User: The target is an SDR family oxidoreductase from Rhodococcus.

Target sequence: MNPVHDSTIFVVGGDHGLGLLIAHRLVKLGAQRIGLIGCDVKQGEIAARGLFESASGIWALSGAGNLSSNDDAGRVVAELAASLGDADILINCLPGDNAVTDVVLKSMRALGHGTVVHVGGTCESDSGGVRVRWVAVDEDLVVANEVLARLEHN

Starting minibinder: MFRIKDLKPDDKEFLENFDKIVKAIARVAKKHGIEKEDKKAALLLKRLQKTNKKVKSGEATISAHILIQAVDDVVNQMIKSKDVSDEIRKVLKN

Here is the predicted structure of the unmutated complex.
């Protein structure tokens, strides 16, 4: 059983661009539970519907909010987790300042489990049973494969 | 595709009736044996029922647009095995 199939996966920036490409690739690899996190309710709903239509039995939900706000990021994460389960994998595809990784890392550290992948990040760490990894920014299939390789070497 | 928003366009009314909506969907699924015939629909329905339990207990507060997507996913998966869309629309209309 591959970890993509058995994990709850949240993708920040998964409602468009590279994040959505990665989300579709994850679905092709057997993902069953995907939460998309972005700033636009309608864009997220369209993206989640597209994922659901591309596979059978996938639960694809989107949440939206002001991701620079810790309170709002916390709300969005908590709402998705209540339906999909706590994130086992977080893929953050949005450059710049957002609070989602901090919120999810707090949860993963409390559970002693999880993997975070930053697209375009600069820092890696392993602590408390949680892995933080990065992948260079690229908007094609090579980046999606690198994200998946990081997940397999948990 | 089935969209609960076509039946319950007001978010407040949807949220107030969320428990009734989930129970109605479960009843239709049981009536048609969908849980036995479509393991994916059964899994999605079980997850929706768990979500409903958290909302009812106050353990979670979830915005309408997330719950709407969850309902739509369950019903649209059920429809792939048995087209119950008209029956679901009928039982949810009030």
């Amino acid at each position: 059983m591959n970890p993509v199939h058995d994990s709850t996966i949240f993708v920040v920036g998964g409602d468009h661009g590279l994040g959505l490409l990665i989300a579709h690739r994850l679905v092709k690899l057997g993902a069953q539970r995907i939460g998309l996190i972005g700033c636009d309710v309608k864009q997220g709903e369209i993206a989640a519907r597209g994922l659901f239509e591309s596979a059978s039995g996938i639960w694809a939900l989107s949440g939206a909010g002001n991701l620079s706000s810790n309170d709002d990021a916390g709300r969005v994460v908590a709402e998705l987790a209540a339906s999909l389960g706590d994130a086992d994998i977080l893929i953050n595809c949005l450059p710049g300042d957002n609070a989602v990784t901090d919120v999810v890392l707090k949860s993963m550290r409390a559970l002693g489990h999880g993997t975070v992948v930053h697209v375009g990040g600069t820092c890696e760490s392993d602590s408390g049973g949680v892995r933080v990894r990065w992948v260079a920014v690229d908007e094609d299939l090579v980046v999606a494969n690198e994200v998946l390789a990081r997940l397999e070497h948990n | 595709m089935f969209r609960i928003k076509d039946l319950k366009p007001d978010d407040k009314e949807f949220l107030e009736n969320f428990d009734k909506i989930v129970k109605a969907i479960a009843r239709v699924a049981k009536k048609h044996g969908i849980e036995k015939e479509d393991k994916k629909a059964a899994l999605l329905l079980k997850r929706l029922q768990k979500t409903n339990k958290k909302v009812k207990s106050g353990e979670a507060t979830i915005s309408a647009h997330i719950l709407i997507q969850a309902v739509d996913d369950v019903v649209n998966q059920m429809i792939k095995s048995k087209d119950v869309s008209d029956e679901i629309r009928k039982v949810l209309k009030n």

All structures and binding effects here are computed rather than measured, so they may be mistaken.

What do the binder mutations S63K, H65N and K80R do together?

Expert: Predicted affinity falls. In the starting binder, loop residue Ser63 hydrogen-bonds to target Glu79 through both backbone and side chain. On helix 3, His65 rests against target Val41, and Lys80 grazes target Phe52, Ala55 and Ser56. The variant cannot be placed reliably, so its contacts are unknown and no single mutation takes the blame. The starting design remains the parent.

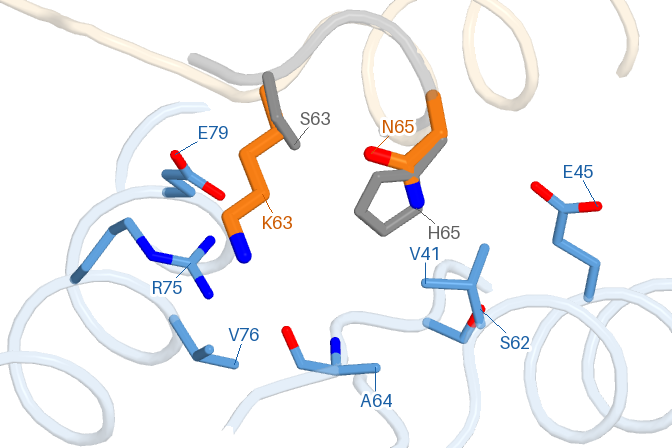
H65N and S63K overlaid on the parent's pose, with old side chains gray, new ones orange and target residues, including Val41 and Glu79, blue. Here and below, any dashes link polar atoms that lie close in one sampled model; the text goes by what most predictions agree on, which may be fewer bonds.

User: What about K5R?

Expert: The modelled interaction gets stronger. Lys5, in the binder's opening loop, has no lasting contact, whereas Arg5 forms a salt bridge with target Glu45. Arginine's longer reach and broad charged group probably make that carboxylate easier to engage. K5R is carried forward.

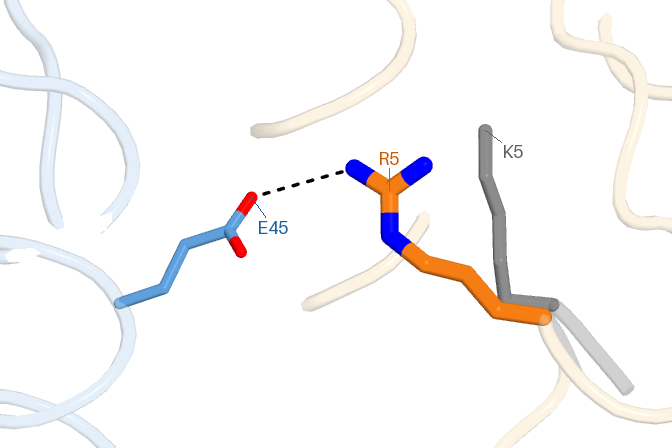
K5R with target Glu45.

User: And S63K on its own?

Expert: Predicted affinity falls sharply. The parent's Ser63 hydrogen-bonds to target Glu79, and with lysine no dependable binding mode emerges. A positive charge might seem suited to glutamate, but this site appears to need serine's short hydrogen-bonding geometry. Ser63 stays.

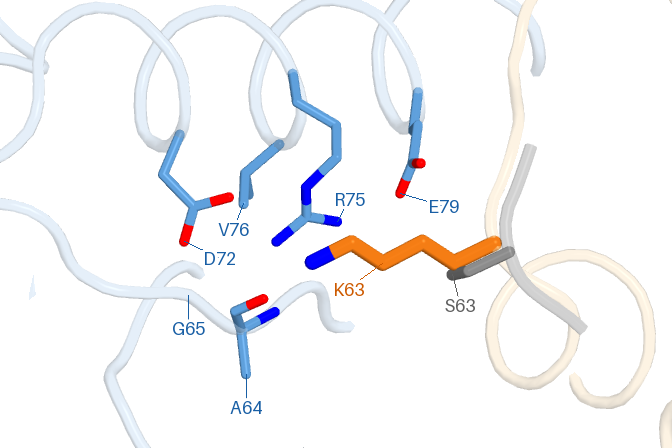
S63K laid onto the parent's pose, near target Asp72, Arg75 and Glu79.

User: How does H65L fare?

Expert: It is computed to be strongly unfavorable. Binder His65 lies against target Val41, which looks like a reasonable partner for leucine, yet the variant's placement is uncertain. The position may need a polar or flat side chain, though no new contacts are available to check that. The parent is kept.

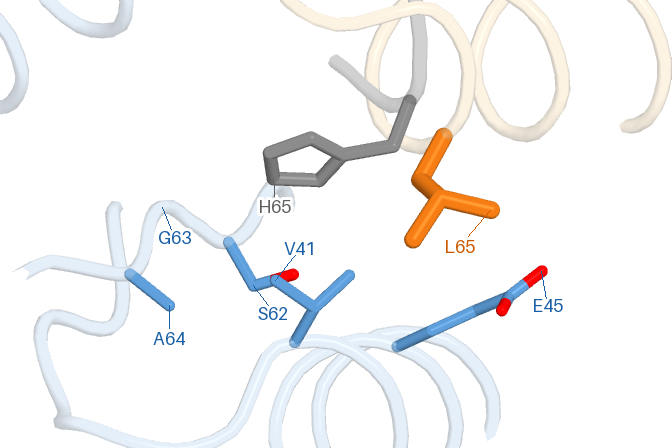
H65L with target Val41, Glu45 and Ser62.

User: What happens with R3E, R47W and Q69L?

Expert: The modelled interaction gets much weaker, so none is kept. In the parent, loop residue Arg3 sits near target Arg49, and Arg47 on helix 2 touches target Arg33 and Trp59. The mutations remove both like-charge pairings, but leucine cannot supply the side-chain hydrogen bonds that Gln69 on helix 3 offers target Ser62. That is one possible cause, although the variant has no trustworthy pose and the three effects cannot be separated.

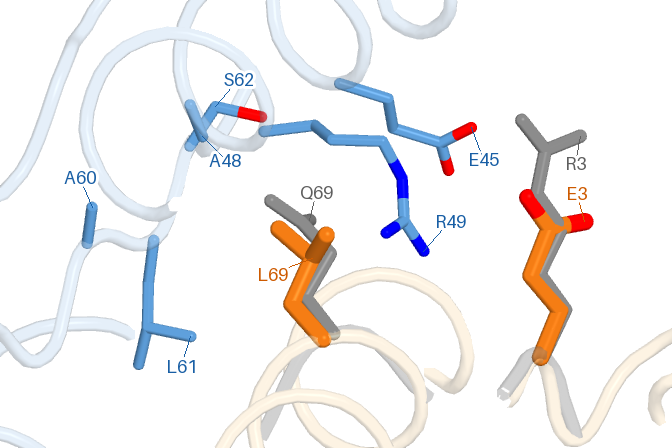
Q69L and R3E on the parent's pose, with target Glu45, Arg49 and Ser62.

User: What does A70T do?

Expert: Predicted affinity decreases. Ala70 on binder helix 3 fits against target Trp59, while threonine only brushes target Trp59, Leu61 and Ser83. Binder Ile66 gains a contact with target Leu80, but the branched threonine seems to suit this spot less well than a methyl group. Ala70 stays.

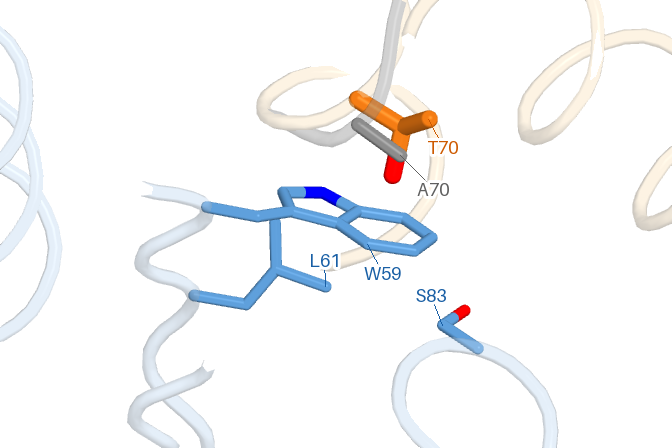
A70T with target Trp59, Leu61 and Ser83.

User: How about T51L, H65N and K80R together?

Expert: Predicted affinity rises substantially. On binder helix 2, Thr51 hardly reaches the target, whereas Leu51 settles against target Ser83. Asn65 preserves the contact with target Val41. Arg80 keeps lysine's packing against target Phe52 and its hydrogen bond to the Ala55 backbone, and adds one to the Phe52 backbone. Elsewhere, binder Lys40 loses its hydrogen bond to target Ser56, and binder Ile62 its packing against target Ala82.

Leucine's bulk and arginine's extra donors may both help, but neither is isolated. H65N and K80R also appeared in the first variant, which points further to S63K as the problem there. All three mutations enter the parent.

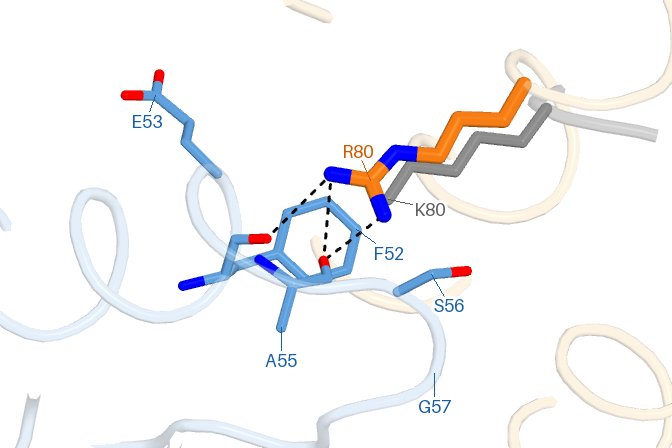
K80R with target Phe52, Ala55 and Ser56.

User: What if that is followed by R80N?

Expert: The variant is far inferior by the score, and its bound position is unresolved. Asparagine is probably too short to reproduce binder Arg80's packing against target Phe52 and its hydrogen bonds to the target backbone at Phe52 and Ala55. Arg80 stays.

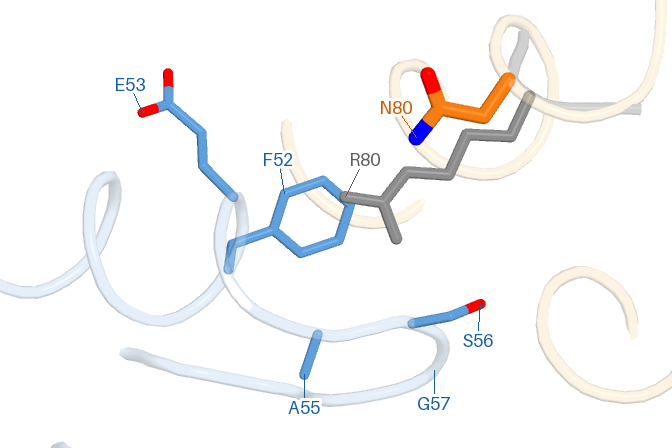
R80N overlaid on the parent's pose, with target Phe52 and Ala55.

User: What is the effect of D73K?

Expert: The modelled interaction gets weaker. Asp73 on binder helix 3 touches target Phe52 and Trp59 and hydrogen-bonds to the Ala60 backbone. Lysine keeps that bond and the Phe52 contact, but packs against Ala60 instead of Trp59. Target Glu45 also loses its salt bridge with binder Arg5 and ends up near the like-charged binder Asp72, while binder Met1 and Ile66 lose some packing. These costs apparently outweigh new hydrogen bonds from binder Lys40 and Asn65 to the target backbone. The parent is unchanged.

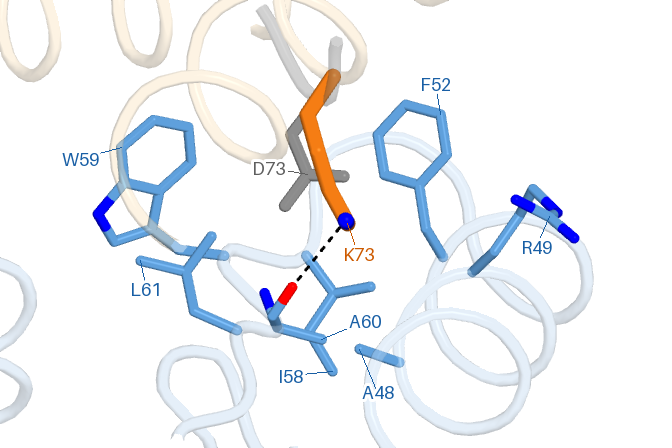
D73K with target Phe52, Trp59 and Ala60.

User: And D73R?

Expert: Predicted affinity increases. Arg73 retains the contacts with target Phe52, Trp59 and the Ala60 backbone, and adds packing against target Arg49. Binder Val74 now meets target Trp59, though binder Met1, Ile66 and Gln69 give up some packing. Since lysine brings the same charge and does worse, the gain more likely reflects arginine's shape, with a flat end group suited to aromatic neighbors. D73R joins the parent.

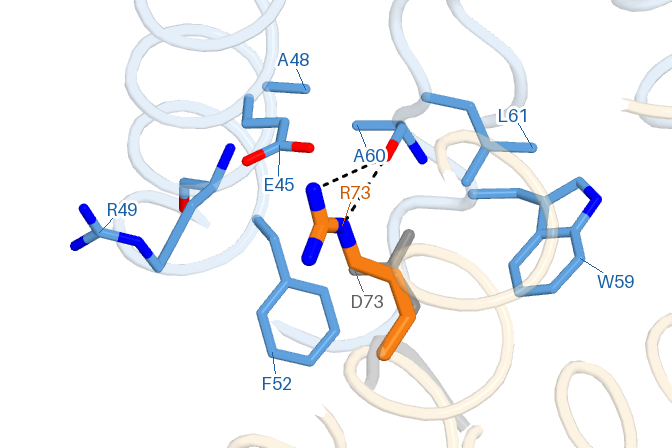
D73R with target Arg49, Phe52, Trp59 and Ala60.

User: How does Q77Y compare?

Expert: It is computed to be unfavorable. Gln77 on binder helix 3 touches target Phe52 and hydrogen-bonds to target Ser56 and the Gly57 backbone. Tyrosine merely leans on Ser56 and Gly57, suggesting that this target loop rewards well-placed hydrogen bonds more than a large ring. Gln77 stays.

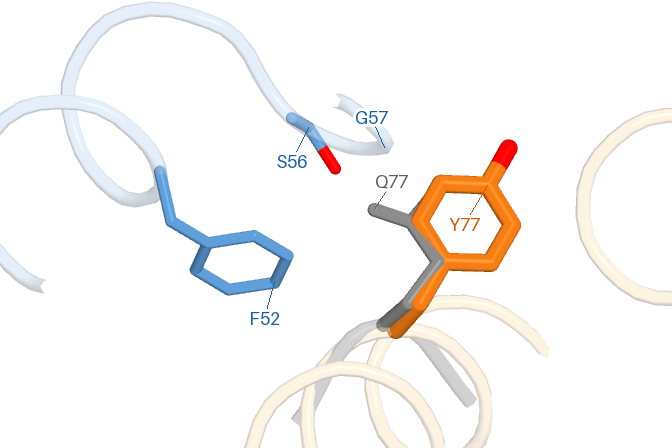
Q77Y with target Phe52, Ser56 and Gly57.

User: What about R47I?

Expert: Predicted affinity falls steeply. Binder Arg47 lies against target Arg33 and Trp59, and isoleucine keeps only the Trp59 contact. Two arginines can stack despite their like charges, so the lost packing may be worth more than the repulsion removed. Arg47 is retained.

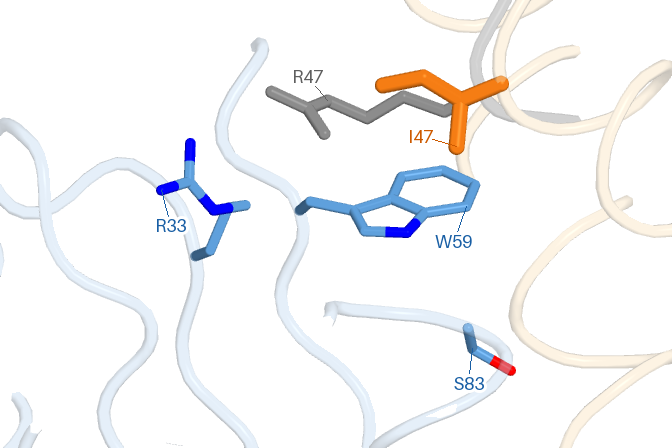
R47I with target Arg33, Trp59 and Ser83.

User: What does L48Q change?

Expert: The modelled interaction gets much weaker. At this position on binder helix 2, both leucine and glutamine only skim target Trp59, so direct contacts do not explain the result. The binder does shift on the target, perhaps because leucine supports the arrangement of its helices and a polar residue disturbs it. Leu48 stays.

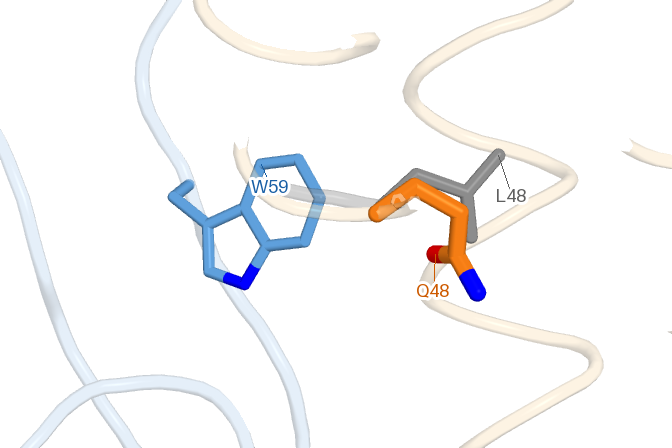
L48Q with target Trp59.

User: How do F2L, Q69N and R89K fare together?

Expert: The variant is far inferior by the score and has no reliable docked arrangement. Binder Phe2, in the opening loop, and Arg89, on helix 4, have no persistent target contacts in the parent. Gln69 touches target Glu45 and Leu61 and hydrogen-bonds to the backbone and side chain of target Ser62. The shorter asparagine may not reach, though the other mutations could also contribute. None is carried forward.

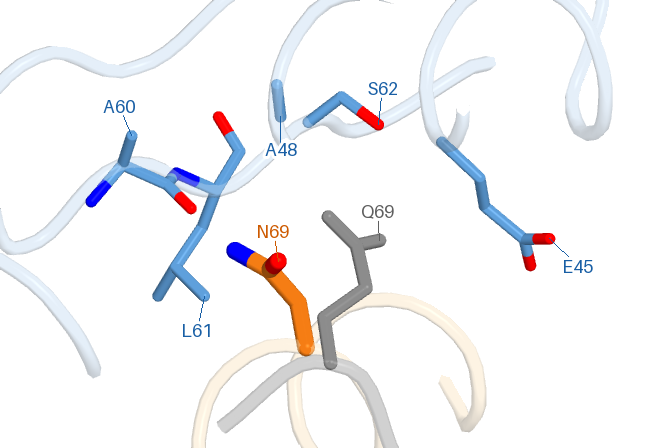
Q69N on the parent's pose, with target Glu45, Leu61 and Ser62.

User: And V74A?

Expert: Predicted affinity is about unchanged. On binder helix 3, alanine gives up valine's contact with target Trp59, while binder Arg80 gains a hydrogen bond to the target's Ala55 backbone. Either the changes offset each other or the valine contributes little. The parent keeps Val74.

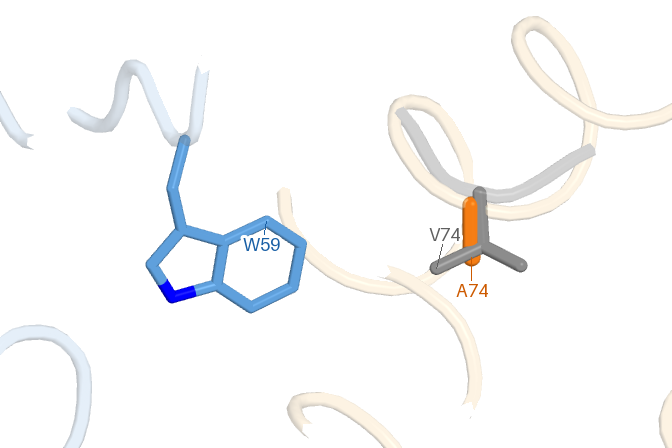
V74A with target Trp59.

User: What happens with S63N?

Expert: Predicted affinity decreases greatly. Binder Ser63 hydrogen-bonds to target Glu79, and although asparagine can also donate hydrogen bonds, the variant finds no convincing placement. Taken with S63K, this suggests that polarity is insufficient and serine's small size matters. Ser63 stays.

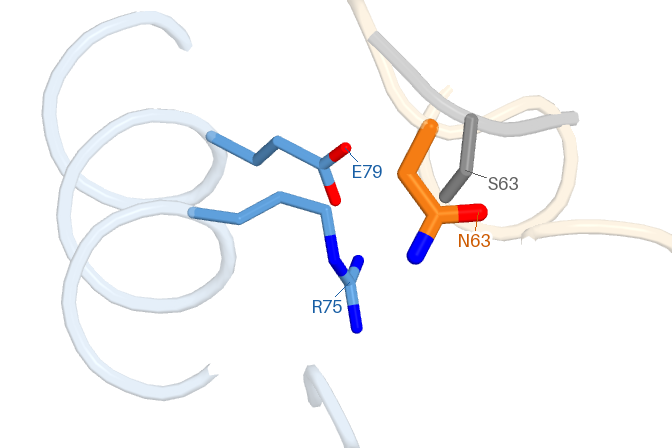
S63N laid onto the parent's pose, with target Arg75 and Glu79.

User: What about R47F, I62V and Q69F?

Expert: The combination is computed to be highly unfavorable. Phenylalanine replaces both binder Arg47, which rests on target Arg33 and Trp59, and Gln69, whose hydrogen bonds to target Ser62 a plain ring cannot make. Binder loop residue Ile62 has only glancing contact with target Glu79, Ala82 and Ser83. The variant's pose is too uncertain to assign new contacts, and the loss cannot be pinned on one mutation. The parent stands.

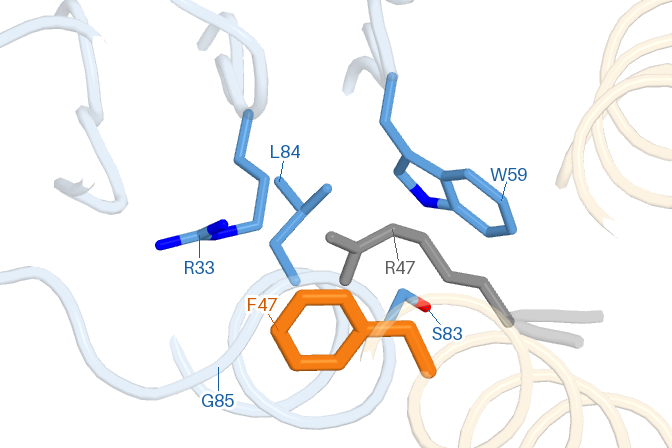
R47F with target Arg33, Trp59 and Ser83.

User: Which design is best overall?

Expert: The one carrying K5R, T51L, H65N, D73R and K80R. Its predicted affinity is far above that of the start, and its interface is modelled with confidence.

Final sequence: MFRIRDLKPDDKEFLENFDKIVKAIARVAKKHGIEKEDKKAALLLKRLQKLNKKVKSGEATISANILIQAVDRVVNQMIRSKDVSDEIRKVLKN

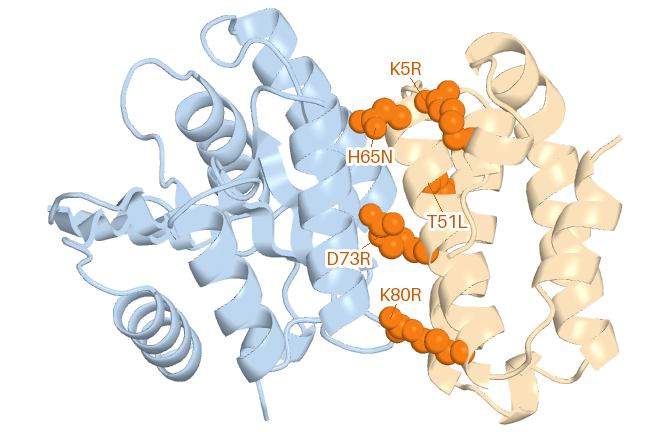
The final complex, with the target pale blue, the binder pale orange and side chains that differ from the start as orange spheres.

User: What does this target want from a binder?

Expert: The predictions favor covering target Phe52 and Trp59 while hydrogen-bonding to the nearby backbone. Binder helix 3 does most of this with long polar side chains: Gln69 reaches target Ser62, Arg73 reaches target Ala60, Gln77 reaches target Ser56 and Gly57, and Arg80 reaches target Phe52. Small binder residues are preferred at Ala70, against target Trp59, and Ser63, beside target Glu79. Position 74 accepts valine or alanine.

On binder helix 2, the predictions favor Arg47, despite its like-charged neighbor, and Leu48, despite its minimal contact. Leu51 and Asn65 are supported only as a group with Arg80. Arg5 helps when introduced, although its salt bridge is not among the final design's steady contacts.

The binder changes to avoid, by these predictions, are enlarging Ser63 or Ala70, shortening Arg47 or Arg80, making Leu48 polar, and placing leucine at 65, lysine at 73 or tyrosine at 77. Every variant that replaces Gln69 also does much worse, though always alongside other mutations.